Substitutions in a nanobody against a DUF559 protein

A tryptophan on a strand, with an arginine and two aspartates nearby, marks this site on a DUF559 domain-containing protein from Alphaproteobacteria. The site continues across nonpolar strand residues and onto a helix.

Target sequence: MRGPRAQPAQIERARTLRSTMTDAENRLWYHLRDRRLAGFKFVRQLPVAGYYADFACRDAMLIIEADGGQHAKQRDSVRDAALRQAGFTVLRFWNNDILGNTEGVLQTILHTLQPNE

Starting nanobody: QVQLVESGGGLVQAGGSLRLACIASGRTSSIKAMAWFRQAPGKEREFVAAIYLSDGSTYYGESVKGRFTISRDNAKNTVYLQMNRLKPEDTAVYFCAAAFVALRDVKEADYYPFWGQGTQVTVSS

Backbone model:
Amino acid sequence: MRGPRAQPAQIERARTLRSTMTDAENRLWYHLRDRRLAGFKFVRQLPVAGYYADFACRDAMLIIEADGGQHAKQRDSVRDAALRQAGFTVLRFWNNDILGNTEGVLQTILHTLQPNE
Amino acid sequence: QVQLVESGGGLVQAGGSLRLACIASGRTSSIKAMAWFRQAPGKEREFVAAIYLSDGSTYYGESVKGRFTISRDNAKNTVYLQMNRLKPEDTAVYFCAAAFVALRDVKEADYYPFWGQGTQVTVSS
Repeated sequence: MRGPRAQPAQIERARTLRSTMTDAENRLWYHLRDRRLAGFKFVRQLPVAGYYADFACRDAMLIIEADGGQHAKQRDSVRDAALRQAGFTVLRFWNNDILGNTEGVLQTILHTLQPNE
Repeated sequence: QVQLVESGGGLVQAGGSLRLACIASGRTSSIKAMAWFRQAPGKEREFVAAIYLSDGSTYYGESVKGRFTISRDNAKNTVYLQMNRLKPEDTAVYFCAAAFVALRDVKEADYYPFWGQGTQVTVSS
């Protein structure tokens, strides 16, 4: 099952957002790009349900979000509900974990990609 | 890698108490949180309780709040679930789970890569 297809204007906005990624997003992208994590293809800033998902694997219907730690819980809940209604599993990691515990983050993602291993 | 083994399940009458234990082994130094989930026949898996190993912070599902207590013994890599005032609705297989990350949502099972085989709890009327 694949996620929704992006429209041309959404593709251009996604390119802009990729050029301004944080240190945590760059660290995570280094490990996800080029099918480096168990051969799964991730893309950055995928337009889904009116939001831009930080990272997405359409083949696994998985979205990964990096978080700087200061969010209204209700805003995160509305966004995550919309992404899940579009069919995605959503994992959200603290930037401090991505930078300071990269291996733990990658193991959690891998578990979701391969739930029987 | 991490192995989790639950114990302490069984049959108990309504109003009774049970104490579940989950012993972690393997690469336990990477564990940041441990949790209990449960699943009754024909129902979706439900979050029960979680504890952060760094500061001991605890979290509970609404259906068990005030009746169940999660705790830990750092020296044994063991987490306990004290279940008081048990009801027939608490009947389920109880699973221990462990996570390697600080959790944004302790209730979301997808954040827990390691799981035990489960222990049956049956509460009779």

All structures and effects described here come from computation, and none from experiment. Residues are numbered sequentially along each chain, without an antibody numbering scheme.

The binder meets the target through its CDR3 loop, where every substitution below lies. Binder Arg104 rests against the tryptophan, target Trp94, while binder Tyr111 lies along the same strand. Binder Phe100, Val101 and Pro113 face the helix. Each trial is compared with the parent sequence, the best design so far, and only improvements are carried forward.

Trial 1. What do Asp110Thr and Tyr112Trp do together? Prediction: The variant is expected to be a weaker binder. In the parent sequence, Asp110 touches target Thr89, and the backbone of binder Tyr112 hydrogen-bonds to target His111. Tryptophan could keep a backbone bond in principle, but the variant cannot be placed reliably, so the contacts leave the loss unexplained.

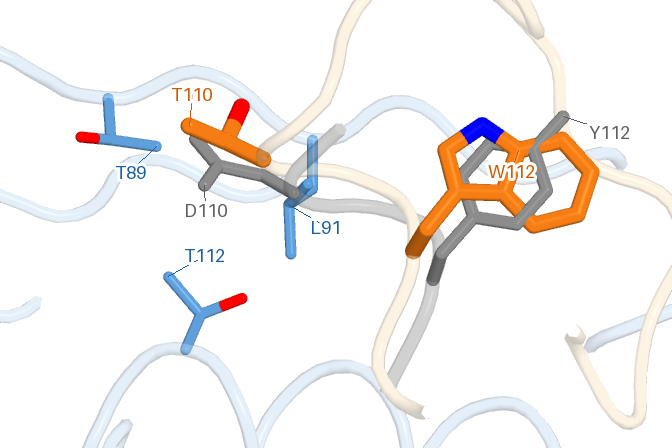
Asp110Thr and Tyr112Trp are overlaid on the parent pose, with old side chains gray, new ones orange, and target Thr89, Leu91 and Thr112 blue. Only one of the repeated predictions is pictured each time, with dashes for its possible hydrogen bonds; the text counts only contacts that most of the models share.

Trial 2. How does Asp110Ser fare with Tyr111Thr? Prediction: A much weaker binder is expected. Binder Tyr111 covers target Leu91, Arg92 and Phe93 and hydrogen-bonds to the Arg92 backbone. Threonine is probably too short to do both jobs. However, the new arrangement is uncertain, and the serine introduced beside target Thr89 may also contribute.

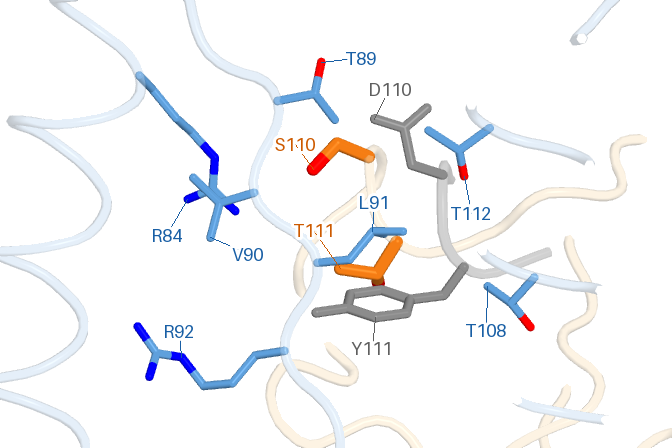
Tyr111Thr and Asp110Ser are shown with target Thr89, Leu91 and Arg92.

Trial 3. What follows from Arg104Lys and Tyr111Asn? Prediction: This pair is expected to make a much weaker binder. Binder Arg104 forms salt bridges with target Asp67 and Asp76. Lysine keeps the charge but lacks arginine's flat, branched tip, while asparagine removes the ring lying on the target strand. Either could matter, and no dependable structure separates them.

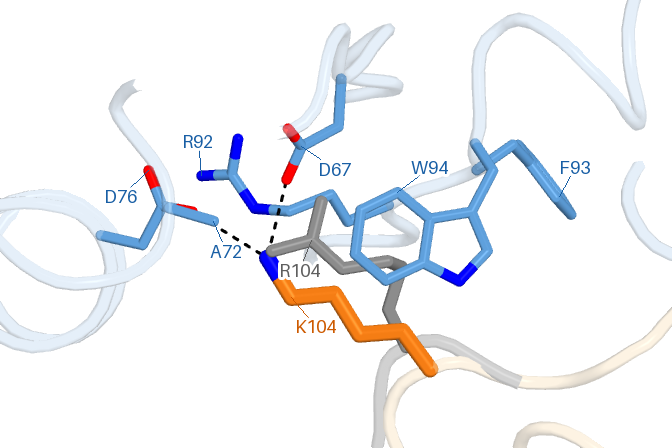
Arg104Lys appears among target Asp67, Asp76, Arg92 and Trp94.

Trial 4. What does Pro113Glu do alone? Prediction: The design is expected to be a much weaker binder. The proline rests against His111 on the target helix. Where the glutamate would settle is unclear, but a charged group may be costly on a surface that previously met a compact, nonpolar side chain.

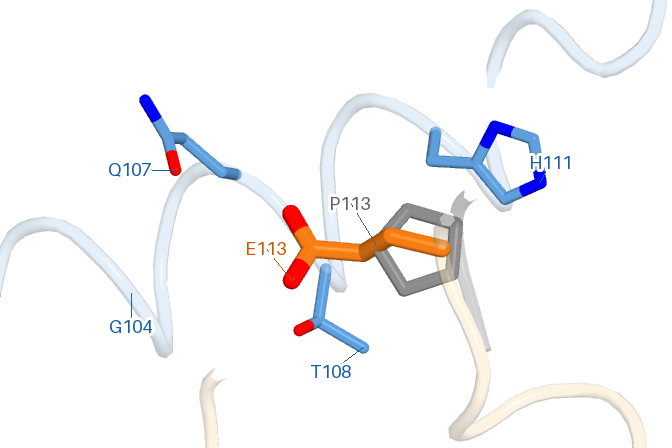
Pro113Glu is drawn beside target Gln107, Thr108 and His111.

Trial 5. How do Val101Phe and Asp110Asn affect the design? Prediction: A weaker binder is expected. Binder Val101 sits against target Gly104 and Val105, where glycine's lack of a side chain allows a close approach to the helix. Phenylalanine may be too bulky there, although the variant's placement is uncertain and binder position 110 loses its charge at the same time.

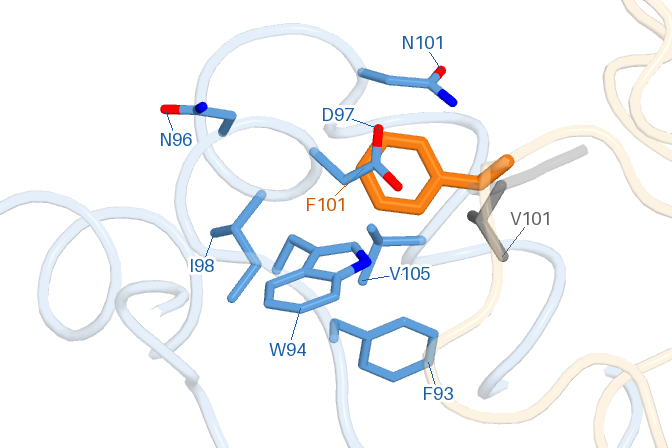
Val101Phe is overlaid on the parent pose near target Phe93, Asn101 and Val105.

Trial 6. What is the effect of Val101Asn? Prediction: It is expected to give a much weaker binder. Asparagine is near valine in size but brings a polar amide to target Gly104 and Val105. Its contacts cannot be assigned with confidence; a plausible cost is shedding water without finding new hydrogen-bond partners.

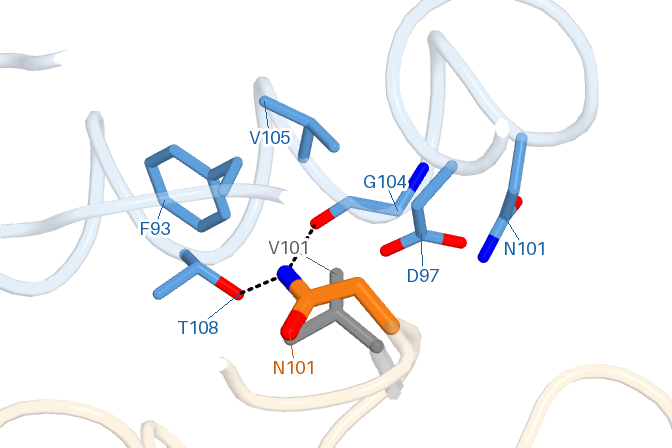
Val101Asn is shown with target Phe93, Gly104 and Val105.

Trial 7. What about the smaller side chain of Val101Ser? Prediction: This too is expected to be a much weaker binder. No reliable arrangement emerges, but serine offers little nonpolar surface to target Gly104 and Val105. Together with the asparagine result, this suggests that the helix favors a hydrophobic partner here.

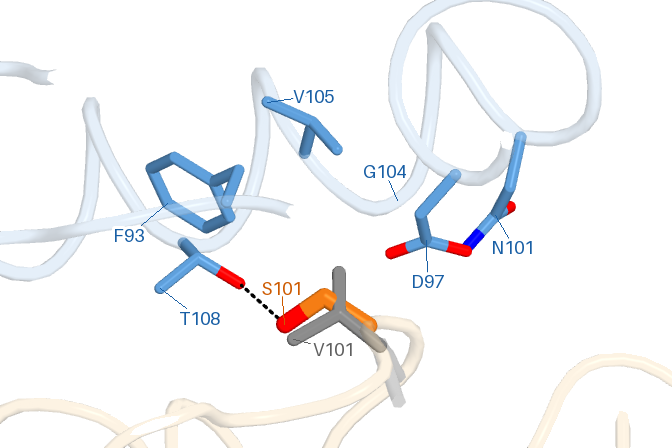
Val101Ser appears with target Gly104, Val105 and Thr108.

Trial 8. How do Phe100Tyr and Tyr112Asn fare together? Prediction: The expected result is a much weaker binder. Binder Phe100 leans on target Gln107, and the backbones at binder positions 100 and 112 hydrogen-bond to target Asn101 and His111, respectively. New side chains might disturb those bonds by reshaping the loop, but the structure is too uncertain to tell.

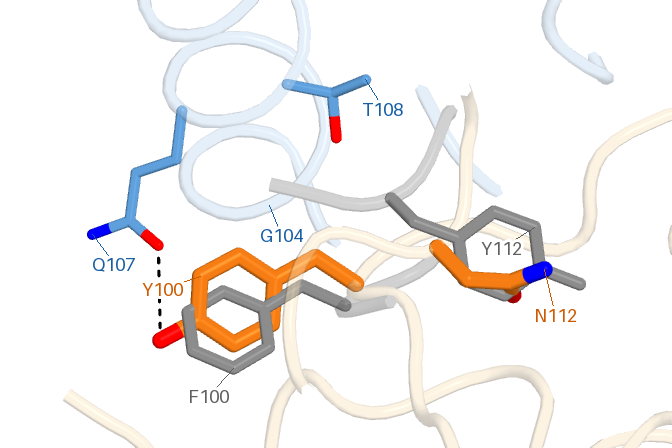
Phe100Tyr and Tyr112Asn are drawn with target Gly104, Gln107 and Thr108.

Trial 9. What happens with Val101Ala and Leu103Met? Prediction: The variant is expected to be a weaker binder. Alanine stays nonpolar but may underfill valine's place on the target helix. Binder Leu103 only grazes target Trp94, yet without a trustworthy structure or separate trials, a contribution from methionine cannot be excluded.

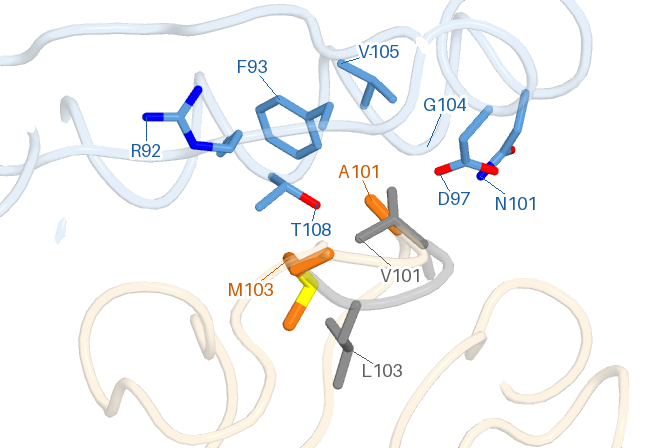
Val101Ala and Leu103Met are shown near target Phe93, Gly104 and Val105.

Trial 10. What does Tyr111Phe change? Prediction: A much weaker binder is expected. The substitution removes only the hydroxyl, the group that hydrogen-bonds to the backbone of target Arg92. Although the new contacts are unresolved, this single change suggests that the bond helps anchor the loop and that a ring alone is insufficient.

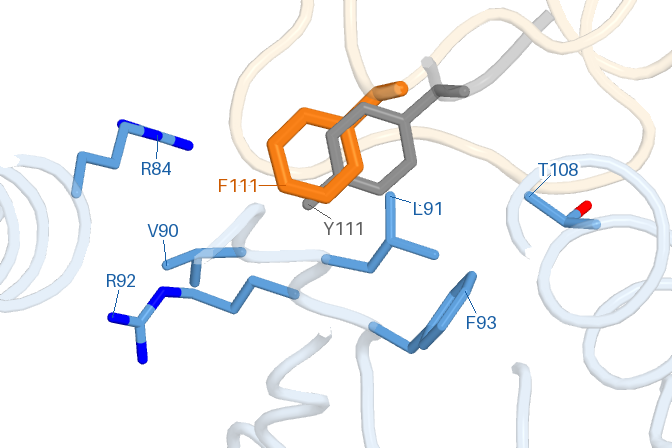
Tyr111Phe appears beside target Leu91, Arg92 and Phe93.

Trial 11. How do the larger side chains of Val101Leu and Tyr111Trp fare? Prediction: They are expected to produce a much weaker binder. Leucine may crowd the target helix, and tryptophan probably cannot reproduce tyrosine's bond to the target Arg92 backbone. Neither effect is isolated, and the variant has no well-defined placement.

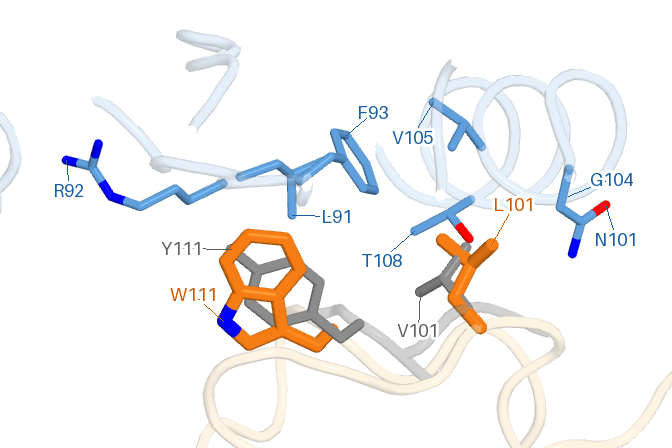
Val101Leu and Tyr111Trp are drawn with target Arg92, Phe93, Gly104 and Val105.

Trial 12. What follows from Phe100Leu and Arg104Tyr? Prediction: The design is expected to be a much stronger binder and becomes the parent sequence. Binder Leu100 keeps the backbone bond to target Asn101 and the contact with Gln107, and also reaches target Gly104. Binder Tyr104 gives up the salt bridges but still lies against target Asp67, Arg92 and Trp94, and now touches and hydrogen-bonds to Asp76. Arginine had placed a positive charge near target Arg92, so a neutral hydrogen-bond donor may better suit this patch of mixed charge. Each substitution's share of the gain is unknown.

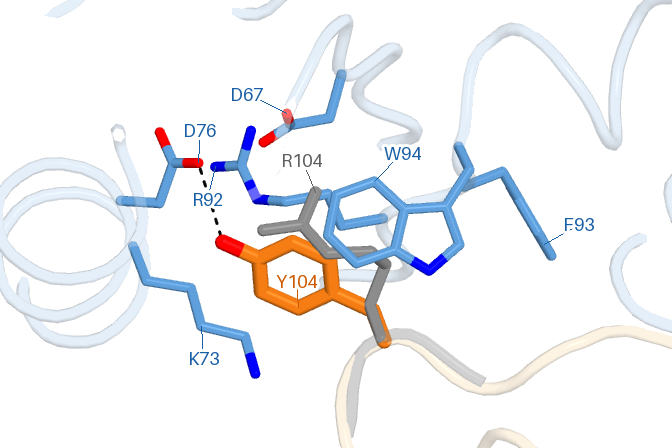
Arg104Tyr is shown among target Asp67, Asp76, Arg92 and Trp94.

Trial 13. What do Leu100His and Tyr104Trp do together? Prediction: A much weaker binder is expected. Histidine keeps the backbone bond and trades packing against target Gln107 for a hydrogen bond. Tryptophan extends to target Lys73 but loses the hydrogen bond to Asp76. That loss, or the added polarity at binder position 100, may outweigh the new contacts.

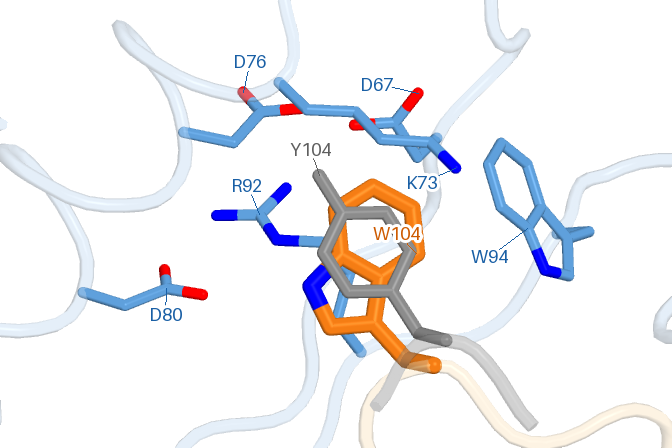
Tyr104Trp appears with target Asp67, Lys73, Asp76 and Trp94.

Trial 14. What is the effect of Tyr104Phe with Tyr111Phe? Prediction: The variant is expected to be a much weaker binder. Binder Phe104 picks up target Phe93 but loses Asp76. Binder Phe111 still touches target Arg92 but loses the bond to its backbone, along with the Leu91 and Phe93 contacts. The hydroxyls may help position both rings, though Tyr111Phe was already costly alone, so the effect of Tyr104Phe remains uncertain.

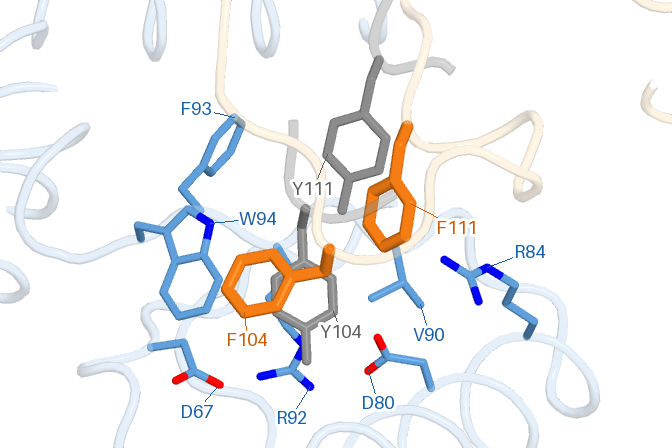
Tyr104Phe and Tyr111Phe are drawn near target Asp67, Arg92, Phe93 and Trp94.

Trial 15. How does Pro113Val fare? Prediction: It is expected to give a stronger binder and joins the parent sequence. Valine keeps the contact with target His111 and adds target Thr108, about one helical turn away. Its nonpolar branches plausibly cover this surface better than proline, without glutamate's charge. Elsewhere, binder Ala102 settles against target Asp97, while binder Leu100 loses contact with target Gly104.

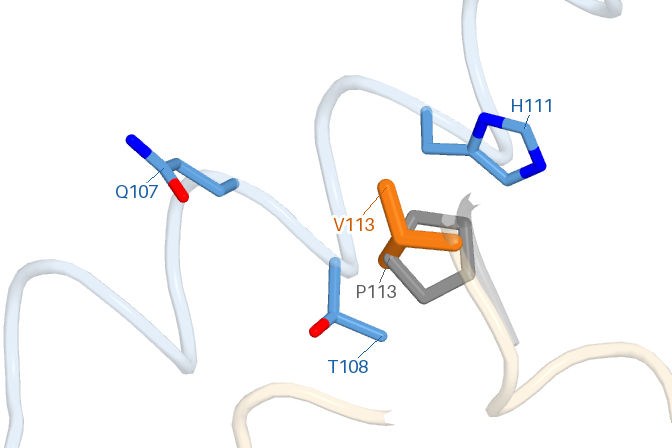
Pro113Val is shown beside target Gln107, Thr108 and His111.

Trial 16. What happens with Leu103Pro and Glu108Asp? Prediction: A stronger binder is expected, and both substitutions are kept. Binder Glu108 had no lasting target contact, whereas the shorter aspartate forms a salt bridge with target Arg84. Proline makes no consistent contact but may reshape the loop. Binder Tyr104 gains a hydrogen bond to target Asp67 and keeps its bond to Asp76, though it no longer packs there. Binder Ala102 loses both its backbone bond and its packing with target Asp97. The new polar contacts may explain the gain, but neither substitution is tested alone.

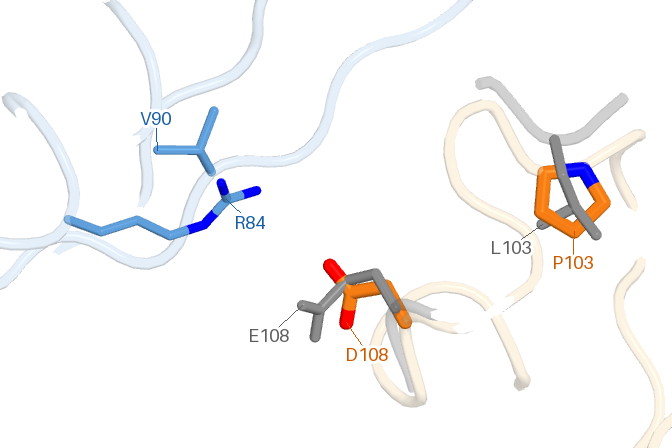
Glu108Asp and Leu103Pro appear with target Arg84 and Val90.

The best design carries Phe100Leu, Leu103Pro, Arg104Tyr, Glu108Asp and Pro113Val. Its interface is modelled with confidence, and it is expected to be a much stronger binder than the starting nanobody.

Final sequence: QVQLVESGGGLVQAGGSLRLACIASGRTSSIKAMAWFRQAPGKEREFVAAIYLSDGSTYYGESVKGRFTISRDNAKNTVYLQMNRLKPEDTAVYFCAAALVAPYDVKDADYYVFWGQGTQVTVSS

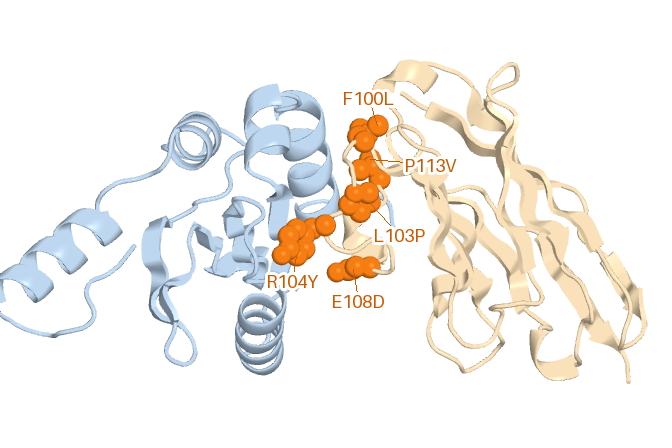
The whole final complex is shown with the target pale blue, the binder pale orange, and side chains that differ from the start as orange spheres.

Against this target, the predictions favor two tyrosines that combine packing with hydrogen bonding. Binder Tyr111 covers target Leu91 and Phe93 and bonds to the Arg92 backbone. Binder Tyr104 lies against target Arg92 and Trp94 and bonds to Asp67 and Asp76.

Along the target helix, they favor modest nonpolar side chains: valine at binder positions 101 and 113, and leucine at 100, which is tested only alongside a change at 104. Backbone bonds from binder positions 100 and 112 hold this stretch. Binder Asp108, introduced with Pro103, supplies a charged partner for target Arg84.

The predictions most clearly disfavor removing the hydroxyl of binder Tyr111, placing small polar residues at 101, or placing glutamate at 113. Paired substitutions also argue, less directly, against resizing binder Val101, replacing Asp110 or Tyr112, or exchanging Tyr104 or Tyr111 for another aromatic residue.